# Side-chain swaps in a nanobody against bacterial thioredoxin

The nanobody covers the surface of bacterial thioredoxin around its redox-active cysteine pair, a patch formed by loops and the helices beside them. All structures and binding outcomes here are computed predictions, and none comes from an assay.

Target sequence: MGNFATDVTDAAFESNVLGSDKPVLVDFWAEWCGPCRMIAPSVEAVAEEFKGRASFYKMNVDENPVVPDKFGIRGIPTLILFKGGVEQERIVGAVSREAIAKVVGKYAGTAEAAA

Starting nanobody: EVQLLESGGGLVQPGGSLRLSCAASGRTFGLYTMAWFRQAPGKERELVSEISTDGSTYYADSVKGRFTISRDNSKNTLYLQMNSLKPEDTAVYYCNARNDTNEVAFFYWGQGTLVTVSS

Structure prediction before any mutation:
Amino acid sequence: MGNFATDVTDAAFESNVLGSDKPVLVDFWAEWCGPCRMIAPSVEAVAEEFKGRASFYKMNVDENPVVPDKFGIRGIPTLILFKGGVEQERIVGAVSREAIAKVVGKYAGTAEAAA
Amino acid sequence: EVQLLESGGGLVQPGGSLRLSCAASGRTFGLYTMAWFRQAPGKERELVSEISTDGSTYYADSVKGRFTISRDNSKNTLYLQMNSLKPEDTAVYYCNARNDTNEVAFFYWGQGTLVTVSS
Repeated sequence: MGNFATDVTDAAFESNVLGSDKPVLVDFWAEWCGPCRMIAPSVEAVAEEFKGRASFYKMNVDENPVVPDKFGIRGIPTLILFKGGVEQERIVGAVSREAIAKVVGKYAGTAEAAA
Repeated sequence: EVQLLESGGGLVQPGGSLRLSCAASGRTFGLYTMAWFRQAPGKERELVSEISTDGSTYYADSVKGRFTISRDNSKNTLYLQMNSLKPEDTAVYYCNARNDTNEVAFFYWGQGTLVTVSS
């Protein structure tokens, strides 16, 4: 099991997520959430696929209540794509790996543009 | 949409008891797994106890045998009976409601009620 999507806390969110120079996908989850567990392997696989082009974090909403409340999160899993310190897109609910990759790819830019 | 309001917190001496209540409004209460969480100063919020729709319960090891969770679906109310309270039980206690579908789990939090256990 890889750890390409790493834990983030309320305290670290601003610097790691909003302050990042890359697109950042954040997976909001909880231990009791069945569909969160269903997509966890997909999030990890996309995180590995986009290593170096986007950053991936996961936030436990039971342990970290401030950020989820700020972004109005009531359903999980919720995946939010941030770029430039601003929410760009969100996916609510369990989705396929391909759907996640499509969203991340939209904001990770083209390698030609970034190079 | 569910709204949750906790009550029953207060100051109590070690060894004392308190009963927390959580009044729920909105959608059918009986469809939700209900839980109590707590957050002590400087610590992350932690699960204290949970009661499922079928009545199955869970207790954190730190409270097992001292706390009892219960629910009254006719009154849309969740309870936590806290006995043999210790200083380490001091925290803000939060009511939580959640349900789970095949694609998404929804959750709701109350605003919390403070419990202080002090000699």

Residues are numbered sequentially along each chain, not by an antibody scheme. Every swap lies in the binder's third hypervariable loop, CDR3. Each design is compared with its parent, the best design up to that point.

## Asparagine in place of Asp100

This variant's predicted affinity stays about level with the parent's. Aspartate grazes the target from Trp32 to Pro35, and asparagine from Trp32 to Gly34. With so light a contact, removing the charge seems to matter little, and the swap is not kept.

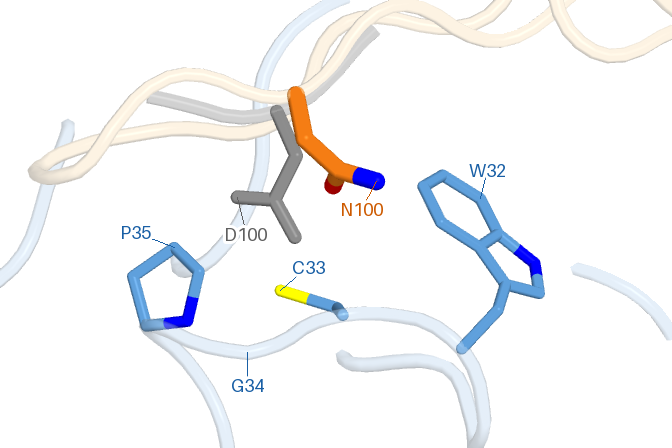
Position 100 with aspartate (old, gray) and asparagine (new, orange) beside target Trp32 to Pro35 (blue). Each close-up shows one of several predicted models, with close polar atoms joined by dashes; some don't hold up in repeat predictions, and the text doesn't count them.

## Glycine in place of Arg98, with tyrosines in place of Asp100 and Phe107

There is reason to expect much weaker binding from these swaps. In the parent, Arg98 rests against target Trp32, while Phe107 contacts target Trp32, Val61, Ile73, Arg74 and Ile76. The variant cannot be placed reliably on the target, and no single swap can be blamed.

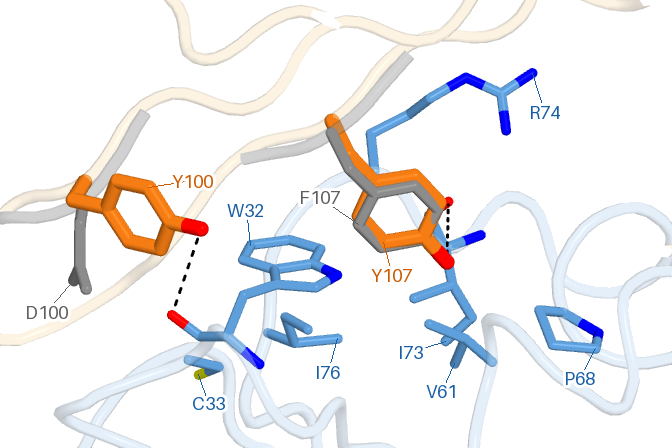
Tyrosines in place of Asp100 and Phe107, with target residues including Trp32, Val61 and Ile76.

## Valine in place of Glu103

Once valine is introduced, the predicted interaction is essentially unaltered. Both residues form a main-chain hydrogen bond with target Ala94, which requires no particular side chain. Valine adds contact with target Gly93, to no evident benefit, and the parent stands.

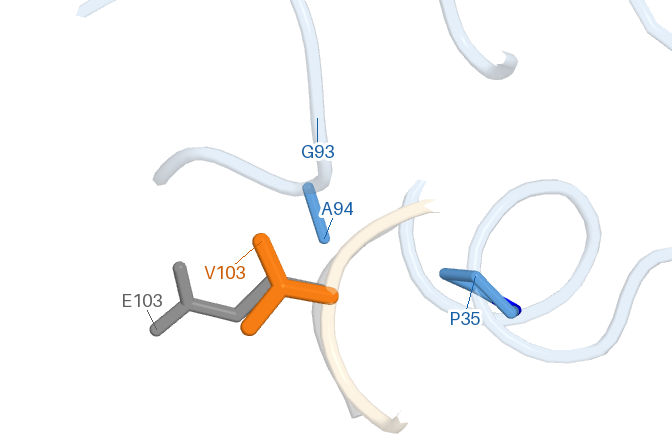
Valine in place of Glu103, near target Pro35, Gly93 and Ala94.

## Leucine in place of Arg98

Predicted binding is greatly weakened. Arginine lies against target Trp32, whereas the leucine variant finds no dependable binding position. A long cationic side chain can interact favorably with an indole ring, and hydrophobicity alone appears to be no substitute.

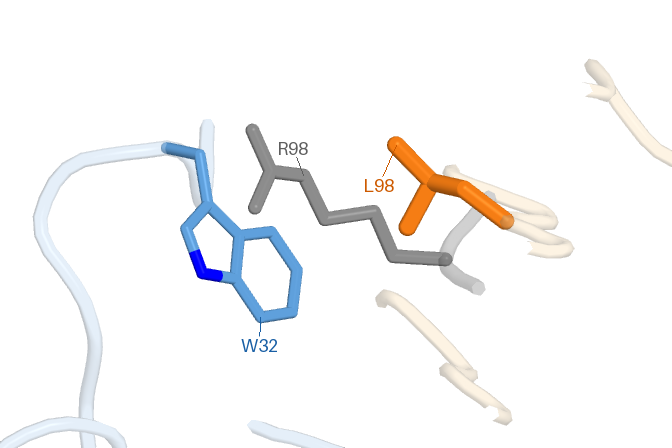
Leucine in place of Arg98, beside target Trp32.

## Tryptophan in place of Asn99

In this model, tryptophan leaves the binder no better or worse. Asparagine brushes target Trp32, while tryptophan makes no persistent contact. Elsewhere, binder Arg45 and Trp109 gain contacts with target Asp62, and binder Glu1 loses its salt bridge to target Arg74. The swap is dropped.

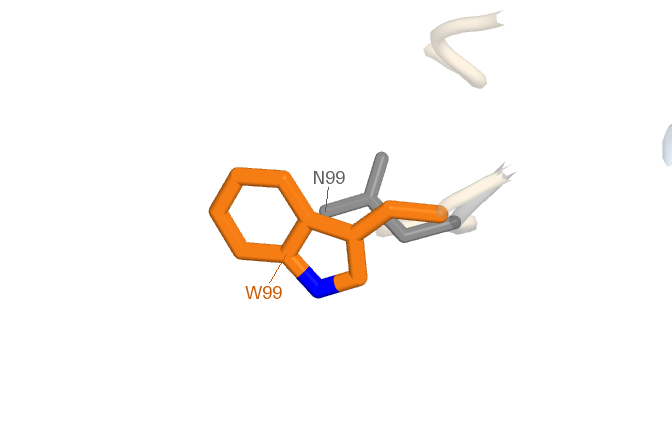
Tryptophan in place of Asn99, with no target residue close enough to draw.

## Arginine in place of Asn99

Modelled with the target, this variant seems a stronger binder, and it becomes the parent. Arginine gives up the faint contact with target Trp32 and forms no steady replacement, so its contacts do not explain the gain. An effect on loop shape or charge is possible.

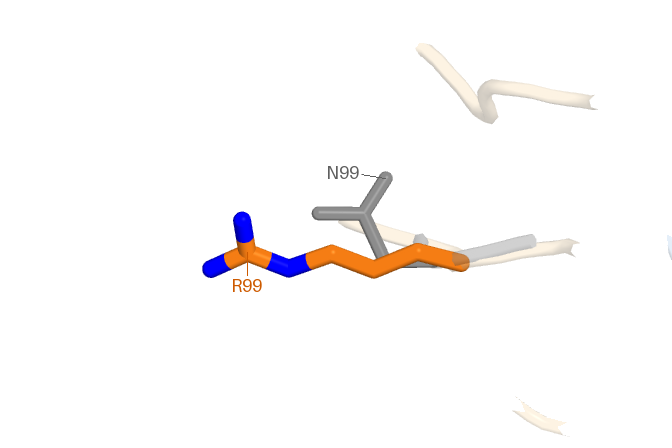
Arginine in place of Asn99, with no target residue near enough to appear.

## Glutamine in place of Arg98

This variant's predicted affinity sinks far below the parent's. Glutamine still lies against target Trp32, so contact alone is insufficient. Like leucine, it is shorter than arginine and neutral, suggesting that reach, positive charge or both are needed.

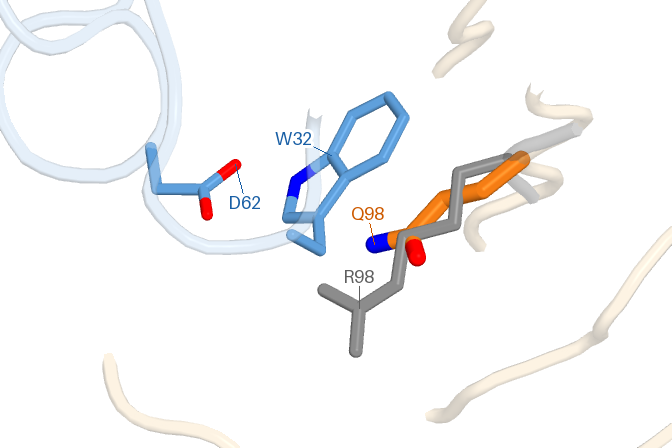
Glutamine in place of Arg98, with target Trp32 and Asp62.

## Proline in place of Tyr108

Proline is expected to make binding much weaker. Tyrosine leans on target Arg74, whereas the variant has no trustworthy pose. Besides removing that contact, proline restricts the backbone and may disturb neighboring binder Phe107, whose main chain bonds to the same arginine.

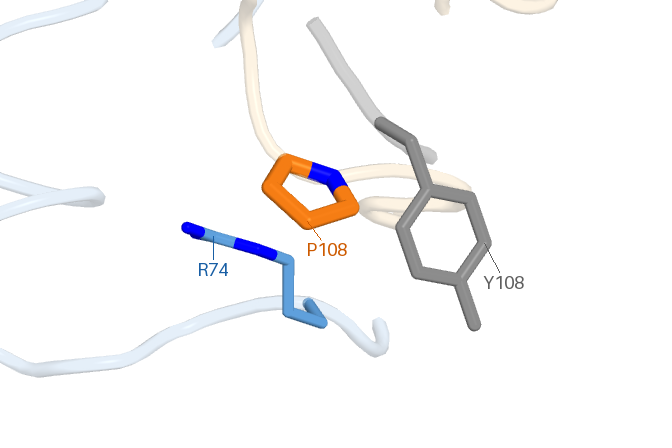
Proline in place of Tyr108, laid onto the parent's pose beside target Arg74.

## Valine in place of Asp100

With valine here, the modelled interaction weakens. In the current parent, aspartate forms a hydrogen bond to the backbone of target Gly34. Valine contacts target Trp32 and Pro35 instead, which apparently does not repay the lost polar bond.

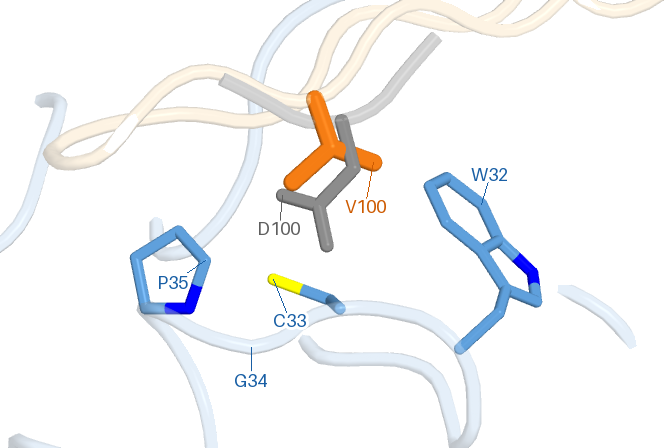
Valine in place of Asp100, alongside target Trp32 to Pro35.

## Methionine in place of Glu103, leucine in place of Ala105 and glutamine in place of Tyr108

The prediction is a large loss of binding. Met103 keeps the main-chain bond to target Ala94 and adds packing there. Leu105 trades alanine's contact with target Trp32 for packing against Ile76, and Gln108 only skims target Arg74. Binder Asp100 loses its bond to target Gly34, and binder Phe107 leaves target Trp32. Despite some new contacts elsewhere, the loop seems to sit less well, though the swaps cannot be separated.

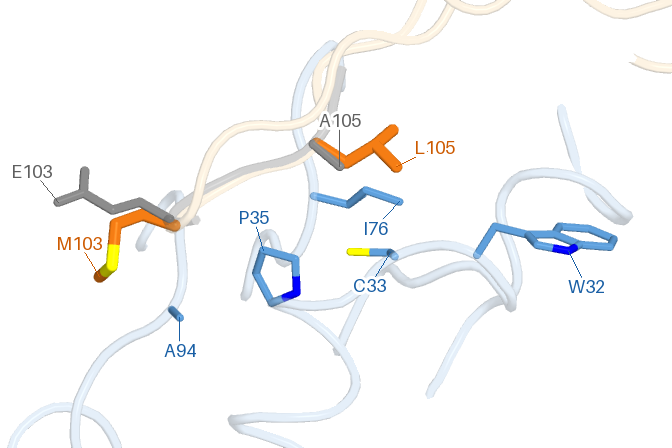
Methionine in place of Glu103 and leucine in place of Ala105, with target Trp32, Cys33, Ile76 and Ala94.

## Phenylalanine in place of Ala105

Phenylalanine appears to leave the modelled binder far worse at binding. Alanine fits against target Trp32 and Cys33 while its main chain bonds to target Ile76. The variant has no reliable placement, plausibly because a ring cannot fit where the backbones approach so closely.

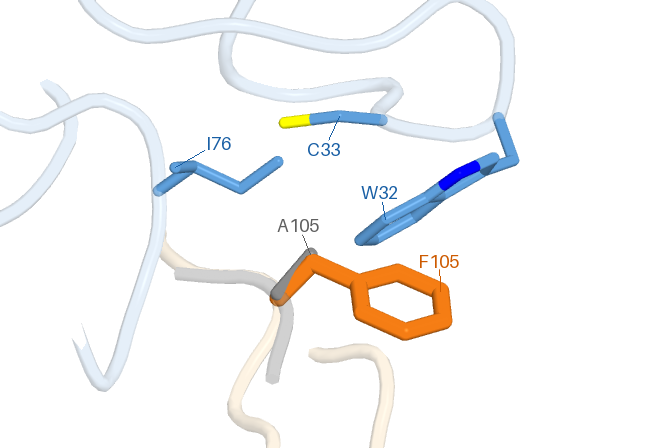
Phenylalanine in place of Ala105, among target Trp32, Cys33 and Ile76.

## Asparagine in place of Asp100, in the Arg99 parent

The modelled variant is seemingly a stronger binder and becomes the parent. Aspartate bonds only to the backbone of target Gly34, while asparagine also bonds to that of Trp32, probably because its amide can donate as well as accept hydrogen bonds. Binder Tyr108 loses its packing against target Arg74. The same swap made little difference before Arg99 was present, so its value seems to depend on context.

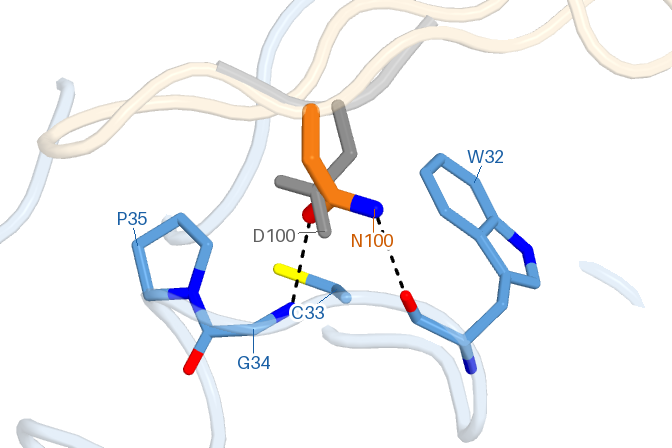
Asparagine in place of Asp100, next to target Trp32, Cys33, Gly34 and Pro35.

## Leucine in place of Ala105

Predicted affinity falls far below the parent's. Leucine retains alanine's contacts and adds packing against target Ile76, but binder Asn100 loses both hydrogen bonds to the target backbone. As with phenylalanine, excess bulk is the likely cause.

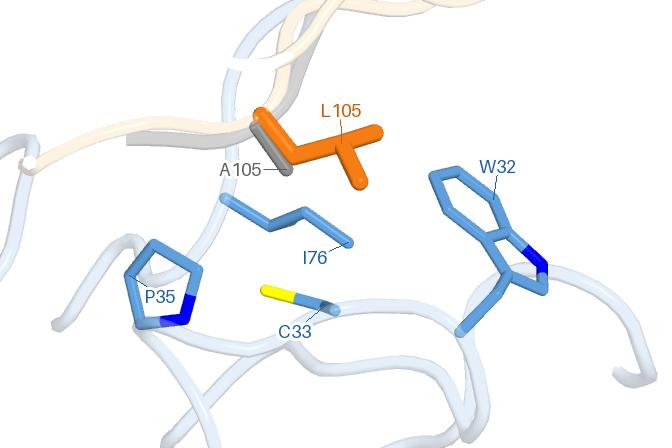
Leucine in place of Ala105, with target Trp32, Cys33, Pro35 and Ile76.

## Leucine in place of Phe107

Leucine is expected to make binding neither stronger nor weaker. It preserves the main-chain bond to target Arg74 and most of the packing, exchanging target Ile73 for Gly75, while binder Tyr108 regains contact with target Arg74. An aromatic ring therefore seems dispensable, although the parent keeps Phe107.

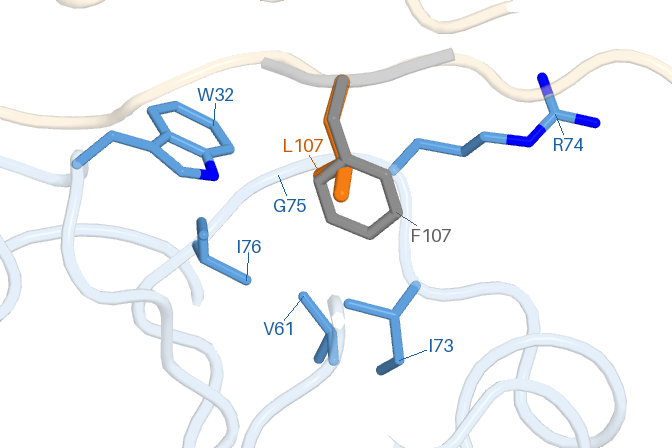
Leucine in place of Phe107, among target Trp32, Val61 and Ile73 to Ile76.

## Leucine in place of Thr101, phenylalanine in place of Glu103 and leucine in place of Phe106

Once these swaps are introduced, the predicted interaction strengthens, and all are carried forward. Phe103 keeps the main-chain bond to target Ala94 and adds nonpolar contact with target Met38 and Ala94. Like their predecessors, Leu101 only brushes target Pro35, and Leu106 target Trp32, Arg74 and Gly75. Binder Asn100 also settles against target Trp32. The added packing may help, but no swap can be credited alone.

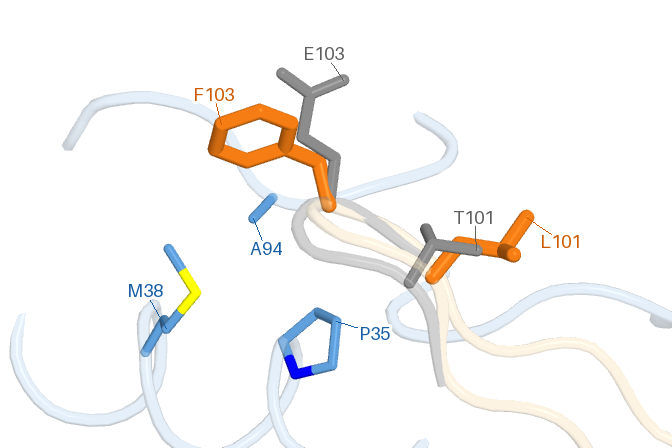
Leucine in place of Thr101 and phenylalanine in place of Glu103, with target Pro35, Met38 and Ala94.

## Lysine in place of Phe107

Binding is predicted to be greatly weakened. Lysine keeps the main-chain bond and forms a salt bridge with target Asp62, but gives up packing against target Ile73, Arg74 and Ile76. Binder Phe37 and Glu44 also lose contact with target Asp62 and Glu63, respectively. Since leucine is tolerated, this site probably needs a nonpolar occupant.

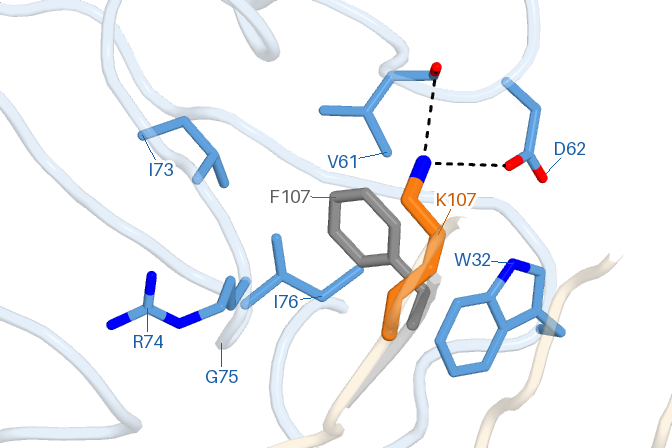
Lysine in place of Phe107, with target Trp32, Val61, Asp62 and Ile73 to Ile76.

## Aspartate in place of Asn100

In this model, aspartate leaves the binder worse at binding. The bond to target Gly34 survives, but the hydrogen bond and packing with target Trp32 disappear. This reversal supports a role for the amide in this version of the loop.

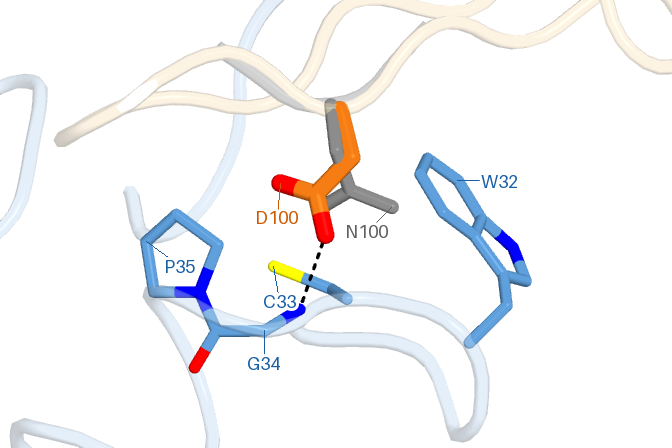
Aspartate in place of Asn100, beside target Trp32 to Pro35.

## Serine in place of Arg99

In the modelled complex, this variant seems a weaker binder. Both side chains merely graze target Trp32, although binder Trp109 loses contact with target Asp62. Local contacts again fail to explain the preference for arginine, which may act indirectly.

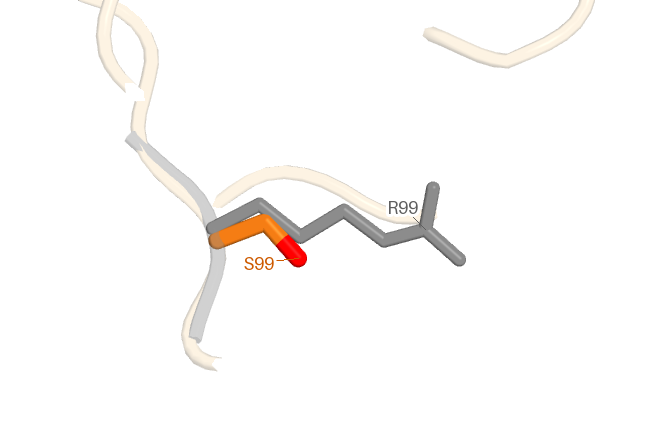
Serine in place of Arg99, with no target residue within drawing range.

## The resulting design and what the target favors

The best design overall carries Arg99, Asn100, Leu101, Phe103 and Leu106. It is predicted to bind far better than the starting nanobody, through a confidently modelled interface.

Final sequence: EVQLLESGGGLVQPGGSLRLSCAASGRTFGLYTMAWFRQAPGKERELVSEISTDGSTYYADSVKGRFTISRDNSKNTLYLQMNSLKPEDTAVYYCNARRNLNFVALFYWGQGTLVTVSS

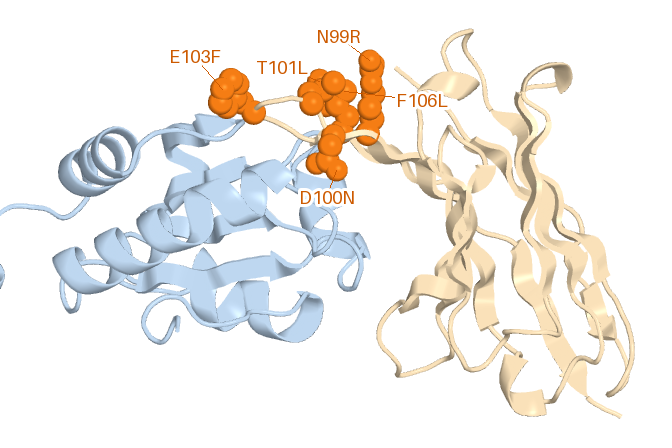
The whole final complex, with the target pale blue, the binder pale orange and the changed side chains as orange spheres.

The predictions favor a CDR3 that surrounds target Trp32 and forms main-chain hydrogen bonds from binder positions 103, 105 and 107 to target Ala94, Ile76 and Arg74, respectively. Binder Val104 covers target Gly75, Ile76 and Gly93, while framework residues Phe37, Glu44, Arg45 and Trp109 meet the target between Val61 and Pro65.

On the binder, the preferred side chains are arginine at 98, a small alanine at 105, and a sizeable nonpolar residue, phenylalanine or leucine, at 107. Arginine is favored at 99 despite making little contact, and in its presence position 100 does best with asparagine bonding to the target backbone. Position 103 is more permissive, and phenylalanine there reaches target Met38 as part of a favorable combination.

The predictions argue against shorter, neutral residues at 98, bulk at 105, lysine at 107 and proline at 108, and more mildly against serine at 99 and valine at 100. An added contact or salt bridge appears to be a poor trade when it costs existing hydrogen bonds or nonpolar packing.